# Fitting a helical minibinder to the charged face of YhbH

A surface crowded with charges is an awkward place to bind. Each charged group gives up water when covered and needs a partner in return, while the greasy patches in between call for hydrocarbon. The sigma 54 modulation protein YhbH, from Gammaproteobacteria, posed this problem for a 71-residue minibinder. All structures and outcomes here are a model's predictions, plausible but never measured.

The target sequence: MNNSVHFPIQIIFNNLKHSPAIESSAFKHAQKLGKYFDRILSCKVSIETHHHHNKGKIFHIRIDLIVPGAELVANRDLPENHAHEDVYVAIRDAFLAITRQLKKYVHKQRGEVKHHESPPEGRIREIAPIADYGFIETVDGRRLRFTSKSVVDYDFDKLEVGFRVSFIEALSNDGPAASTVYVK

The starting binder: NKEVNKIKKEIYDILFDLMEILKKEYYEVKSLEKKFGKSEELDKLLSIINSEMQILDEIDDKVDEIAEELN

Here is the predicted structure of the unmutated complex.
């Protein structure tokens, strides 16, 4: 009697070939969300390819979790040429992120409808134009590295500490990074 | 029943924290791989970390099963 919560789960592959193994993994992770909250309304997992003009073709993983009064969202990017195991770790990482948000939502008992960071937001904490790197401090206190290649439609040389940005978190060999950065 | 469910939720929180640590370890090993190049030793370490993640998933499932039996 204890698959304790049943809610609609949809796994969507956009602009790439369907993978039963990836679908099965995502579905299993989504089912486990029910152990944290018994009133989940739906979960959608989107796996798609995007063209990023600075990085070429990338995989984008997005989770949308609908709960009463809110939509919780997590995103992760993965370059197309990563190892097969990296995809499953990226899916797990996206689900860890959505679980963290869900646990916070449950603790507040019912946040008003607030889509906290879709995309997530932060501020530029460090910028080194000559060395071609920067760091974003996220609203939840994490630090993400980025380079000029990550910045969309804005001159990297004009970025300053304190600028508000939104971003997509990506897996990289150097740890958590921002693969896409939008200046707000 | 209430005590079983409370302990179950506490175990889930511990497993979540452990999984976060394993994910961080995976990325740190990938970072070493970038700095030092791929090697059989780093591949073995990544395989071990993936096995640990699998074991945590199995523990999570077993906790579900035991809690159901005790309730």
């Amino acid at each position: 009697m204890n698959n304790s919560v049943h809610f609609p789960i949809q796994i969507i592959f956009n602009n790439l070939k369907h993978s039963p193994a990836i679908e099965s993994s995502a579905f299993k992770h989504a089912q486990k969300l029910g152990k944290y909250f018994d009133r989940i309304l739906s979960c959608k997992v989107s796996i798609e390819t995007h063209h990023h003009h600075n990085k070429g073709k990338i995989f984008h993983i997005r989770i949308d979790l609908i709960v009463p009064g809110a939509e919780l969202v997590a995103n992760r990017d993965l370059p197309e040429n990563h190892a097969h195991e990296d995809v499953y770790v990226a899916i797990r990482d996206a689900f860890l992120a959505i679980t963290r948000q869900l646990k916070k939502y449950v603790h507040k008992q019912r946040g008003e409808v607030k889509h906290h960071e879709s995309p997530p937001e932060g501020r530029i904490r460090e910028i080194a134009p000559i060395a071609d790197y920067g760091f974003i401090e996220t609203v939840d206190g994490r630090r993400l590295r980025f380079t000029s290649k990550s910045v969309v439609d804005y001159d990297f040389d004009k970025l300053e500490v304190g600028f508000r940005v939104s971003f997509i978190e990506a897996l990289s060999n150097d740890g958590p990074a921002a693969s896409t950065v939008y200046v707000k | 029943n209430k005590e079983v469910n409370k302990i179950k939720k506490e175990i889930y929180d511990i497993l979540f924290d452990l999984m976060e640590i394993l994910k961080k370890e995976y990325y740190e090993v990938k970072s070493l791989e970038k700095k030092f190049g791929k090697s059989e030793e780093l591949d073995k370490l990544l395989s071990i970390i993936n096995s640990e993640m699998q074991i945590l998933d199995e523990i999570d499932d077993k906790v579900d099963e035991i809690a159901e039996e005790l309730n």

Each round applied a few changes to the template, meaning the best design so far.

## The end of helix 1 near the target's Asp86

Round 1 was Y26H/E68K. Binder Tyr26 had hydrogen-bonded to the target's Asp86 and leaned on Val89, while binder Glu68 had hydrogen-bonded to the target's backbone at Met1 and Asn2. This form was predicted to perform far worse than the template. The model could not place it reliably, leaving no contacts to explain why.

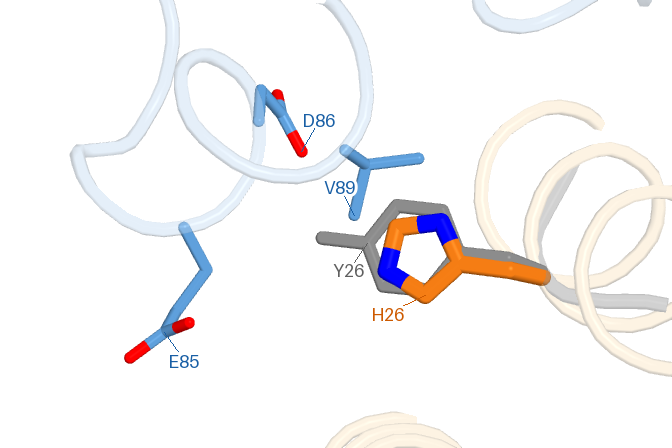
Y26H overlaid on the earlier pose near target Glu85, Asp86 and Val89, with the old side chain gray, the new one orange and target residues blue. These views use one predicted model apiece and draw its polar contacts as dashes; the text follows the consensus of the predictions, so the two can differ.

Round 2, Y26K/Y27H/K30H, replaced binder Tyr26 again, along with Tyr27, which rested on the target's Val89 and Asp93, and Lys30, which formed a salt bridge with its Asp86. The computed verdict was a heavy loss. No dependable pose emerged, perhaps because aromatic cover and charge pairing were disturbed together.

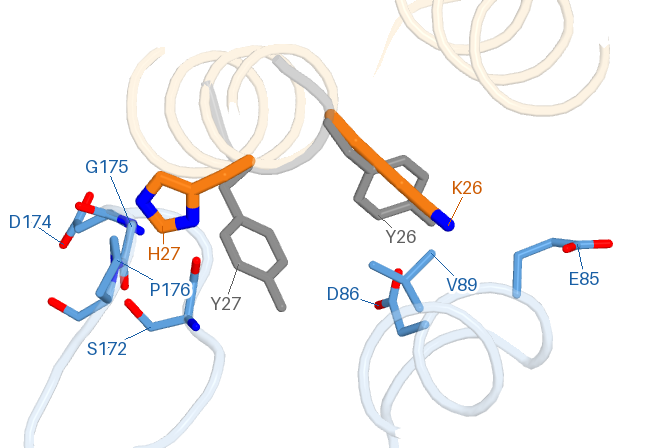
Y26K/Y27H overlaid on the earlier pose, with target residues including Glu85, Asp86 and Val89.

## Around the target's lysines and Leu96

Round 3 was Y12S/K23T/D57F. Binder Tyr12 had lain against the target's Lys35, and Lys23 against its Leu96 and Asp93, forming a salt bridge with the latter. Binder Asp57 had paired with the target's Lys32 and Arg92. Predicted binding suffered badly. The binder shifted, Ser12 and Thr23 only grazed their neighbors, and Phe57 met the target's His29 and Arg92. A ring cannot replace a carboxylate's salt bridges, which may have contributed.

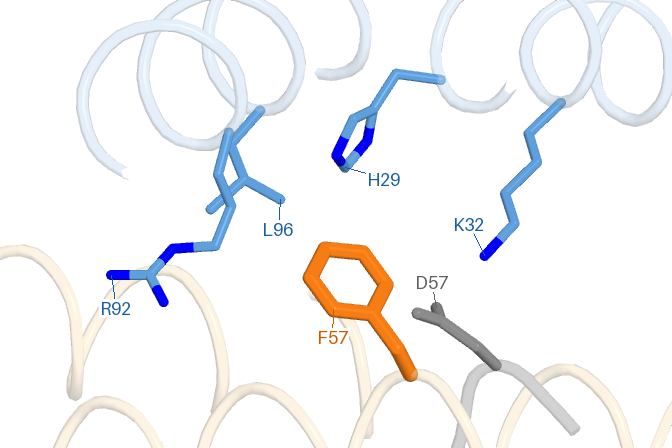
D57F beside target His29, Lys32, Arg92 and Leu96.

Round 4, Y12R/F16M/D57E, changed binder Tyr12 and Asp57 again, plus Phe16, which had covered the target's Leu96, Thr99 and Arg100. The modelled effect on binding was strongly negative. Arg12 brought positive charge close to the target's Lys35, Met16 missed Leu96, and Glu57 kept Arg92 but traded Lys32 for His29. Repulsion and poorer hydrophobic cover were both plausible causes.

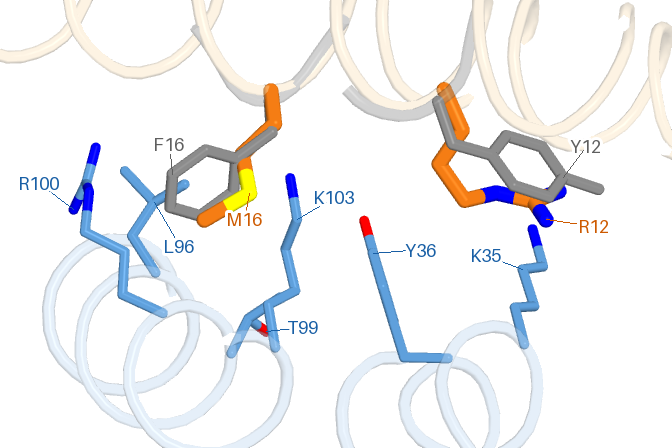
Y12R/F16M with target Lys35, Tyr36, Leu96, Thr99, Arg100 and Lys103.

Round 5, Y12W/K23L/D64E, altered binder Tyr12 and Asp64, respectively stacked against and salt-bridged to the target's Lys35, and Lys23 beside its Asp93. The variant was expected to perform worse than the template. Trp12 and Leu23 still touched the same neighbors, but Glu64 found no stable partner, and the shifted pose took binder Tyr27 off the target's Val89. The longer acid may have suited Lys35 poorly.

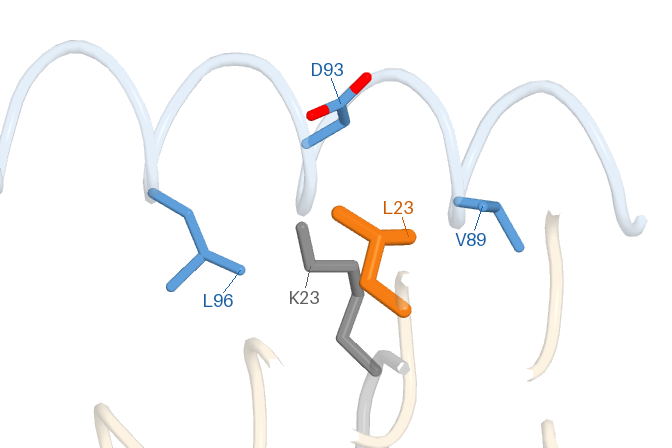
K23L with target Val89, Asp93 and Leu96.

## Helix 2 and the edges of the site

Round 6, K30S/D61N, neutralized binder Lys30, the partner of the target's Asp86, and binder Asp61, the partner of its Lys28 and Lys32. The predicted verdict was a large loss. The pose became uncertain, possibly because neutral side chains could not sustain these outlying salt bridges.

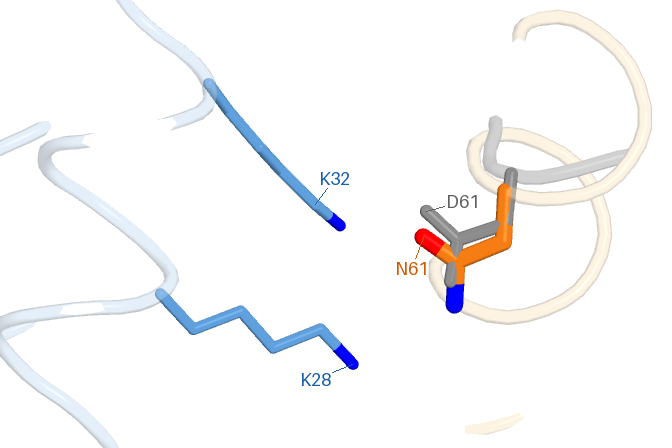
D61N overlaid on the earlier pose beside target Lys28 and Lys32.

Round 7 was N50F/I66T/E68D. Binder Asn50 had only brushed the target's Glu85 and Val89, Ile66 had no lasting contact, and Glu68 reached the target's N-terminal backbone. Predicted binding improved, and this design became the template. Phe50 settled against the target's Glu85, Tyr88 and Val89, while neither Thr66 nor Asp68 held a steady contact. The ring's added nonpolar cover was the likeliest reason, though it was not tested alone.

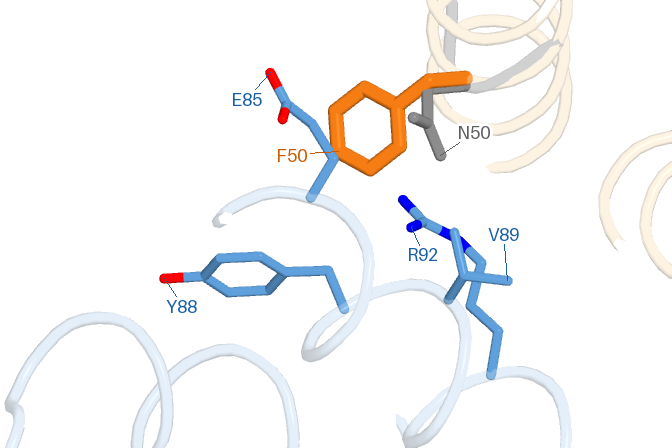
N50F with target Glu85, Tyr88, Val89 and Arg92, the old binder overlaid on the new pose.

## Along helix 1

Round 8 was Y12F/D13H/K23R. Binder Tyr12 lay on the target's Lys35, and Asp13 paired with its Lys103. Binder Lys23 paired with the target's Asp93 but also sat near the like-charged Arg100. The computed effect was sharply negative. No trustworthy pose remained, so the lost acid at binder position 13 was only a suspect.

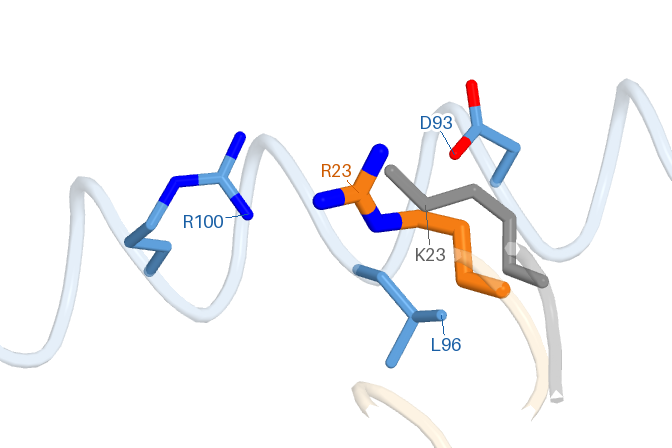
K23R with target Asp93, Leu96 and Arg100.

Round 9, E20V/K23Q, removed binder Glu20 and Lys23, which both touched the target's Leu96 and paired with its Arg100 and Asp93, respectively. This form was predicted to do worse than the template. Gln23 kept its packing and hydrogen-bonded to the backbone of the target's Val89, but Val20 hardly reached Leu96 or Arg100. Giving up glutamate's charge and reach probably hurt.

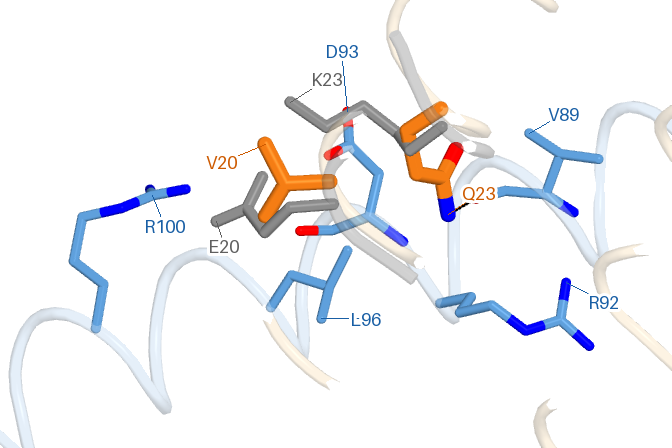
E20V/K23Q with target Val89, Arg92, Asp93, Leu96 and Arg100.

Round 10, E20I/K30F, put hydrophobic residues in place of binder Glu20 and Lys30, partners of the target's Arg100 and Asp86. The modelled verdict was a severe loss. The binder could not be positioned with confidence, as with every variant lacking Lys30, hinting that this charge helped anchor it.

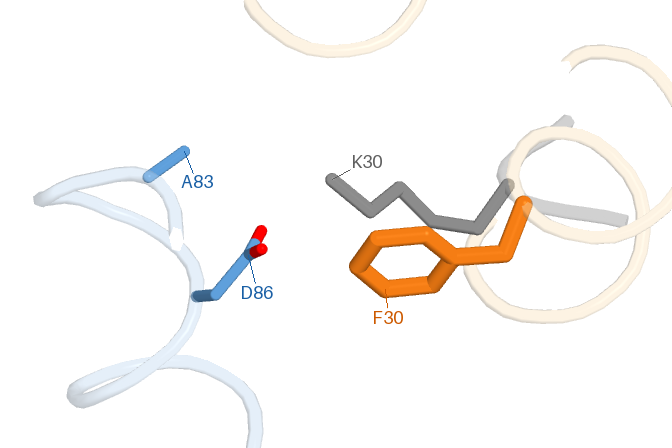
K30F overlaid on the earlier pose near target Ala83 and Asp86.

Round 11 was Y12W/Q54K, at binder Tyr12 on the target's Lys35 and binder Gln54, which skimmed its Arg92. Predicted binding was essentially unaffected, and the template stayed. Trp12 and Lys54 made much the same contacts as their predecessors. Tryptophan thus seemed tolerated, pointing to K23L or D64E as the trouble in round 5.

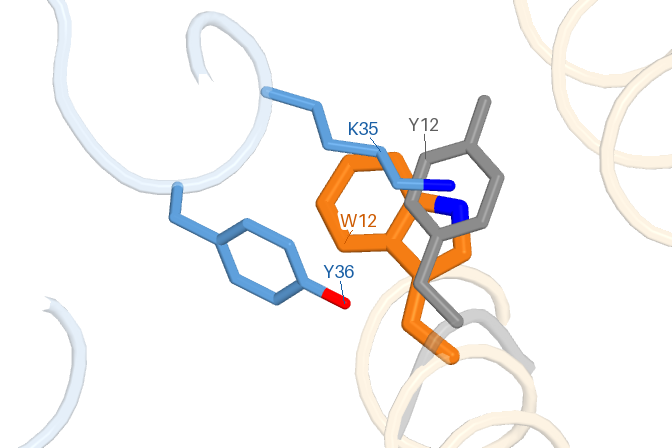
Y12W beside target Lys35 and Tyr36.

## The patch around the target's Val89 and Asp93

Round 12, M19V/K23D, changed binder Met19, which lay across the target's Arg92 and Leu96, and Lys23, the partner of its Asp93. The expected effect on binding was very negative. Val19 scarcely reached Leu96, and Asp23 paired with Arg92 but crowded the like-charged Asp93. The binder moved and lost its salt bridge to the target's Asp86. Thinner packing and acid-to-acid repulsion probably both counted.

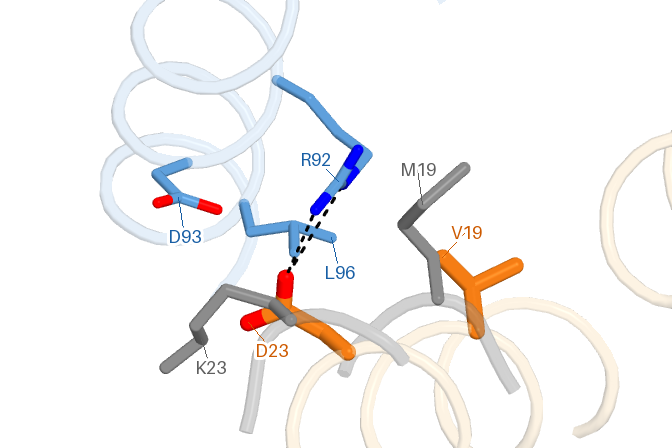
M19V/K23D with target Arg92, Asp93 and Leu96.

Round 13, Y12F/F50R, replaced binder Tyr12 on the target's Lys35 and binder Phe50 on its Glu85, Tyr88 and Val89. The variant was predicted to fall far below the template. Phe12 spread across the target's Lys32, Lys35 and Tyr36, while Arg50 gained a salt bridge to Asp86 but let go of Tyr88. An exposed charge pair may have been poor compensation for aromatic packing.

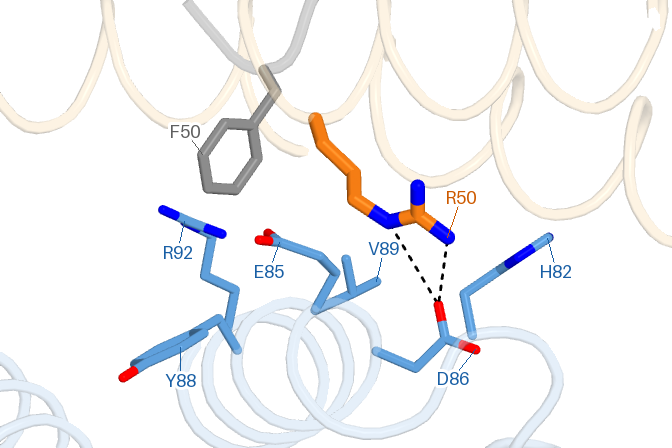
F50R with target residues including Glu85, Asp86, Tyr88 and Val89.

Round 14, K23N/D64E, revisited binder Lys23 and Asp64, salt-bridged to the target's Asp93 and Lys35. The computed verdict was a loss. Asn23 hydrogen-bonded to Asp93 and still touched Leu96, but Glu64 only grazed Lys35. Binder Glu20, Tyr27 and Phe50 also lost some packing. As in round 5, lengthening the acid broke its salt bridge, a possible shared cause.

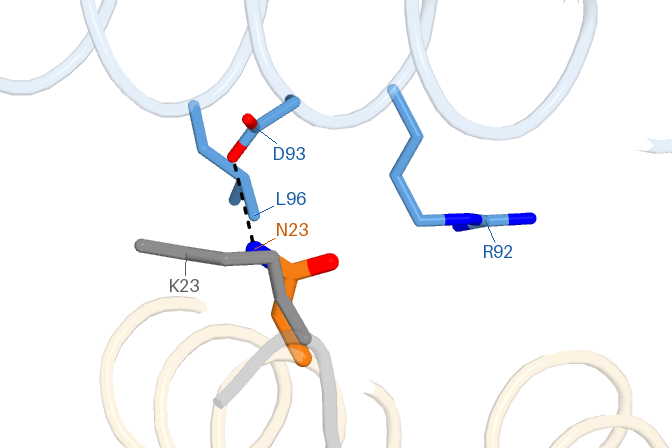
K23N with target Arg92, Asp93 and Leu96.

Round 15 was Y12D/K23V. Binder Tyr12 had rested on the target's Lys35, and Lys23 had paired with its Asp93, close to Arg100. Predicted binding improved, making this the new template. Asp12 formed a salt bridge with Lys35, although binder Lys8 now sat near that same positive charge. Val23 nestled against the target's Val89, Asp93 and Leu96. The new charge pair, compact packing and relief of repulsion from Arg100 could each have helped.

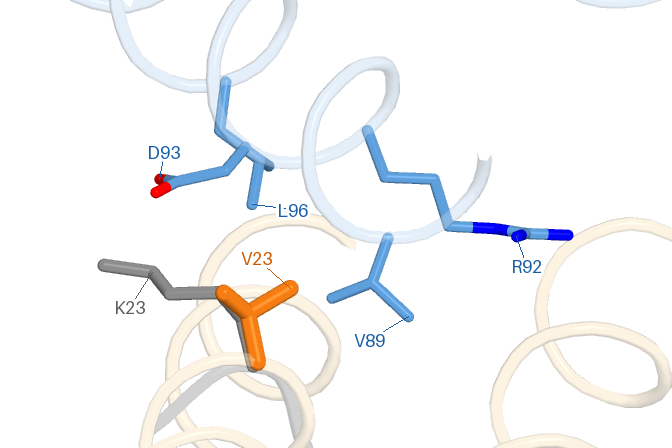
K23V with target Val89, Arg92, Asp93 and Leu96.

## What the YhbH surface asks of a binder

The best design carried Y12D/K23V/N50F/I66T/E68D. It had a confidently modelled interface and was predicted to bind far better than the starting binder.

Its sequence: NKEVNKIKKEIDDILFDLMEILVKEYYEVKSLEKKFGKSEELDKLLSIIFSEMQILDEIDDKVDETADELN

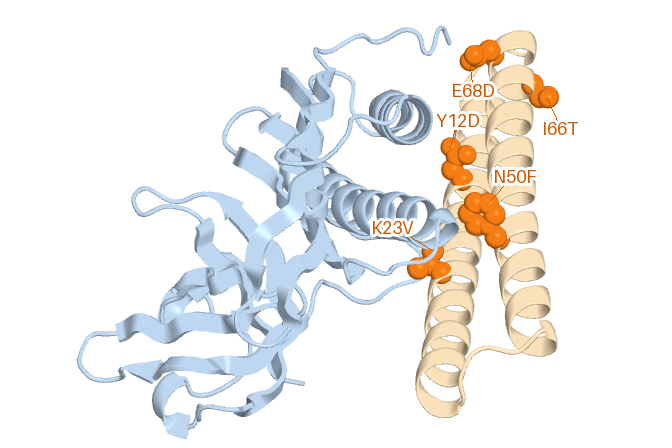
The final complex, with the target pale blue, the binder pale orange and side chains that differ from the start as orange spheres.

The predictions favored a nonpolar center ringed by matched charges, though changes always came in groups, so individual credit remains an inference. Binder Phe16, Met19, Val23, Tyr26, Tyr27, Phe50 and Met53 covered the target's Tyr88, Val89, Leu96 and the stem of Arg92. Position 50 appeared to suit an aromatic ring. Position 23 did well with valine alongside Asp12, whereas designs with leucine, threonine or other polar replacements there fell behind.

Around that center, the model favored acids at binder positions 12, 60, 61 and 64 for the target's Lys32 and Lys35, at 57 for Arg92, at 20 for Arg100 and at 13 for Lys103. Binder Lys30 and the Tyr26 hydroxyl served the target's Asp86.

The predictions argued against stripping those charges, lengthening binder Asp64, shrinking Phe16 or Met19, and placing arginine at position 12 beside the target's Lys35 or an acid at position 23 beside its Asp93.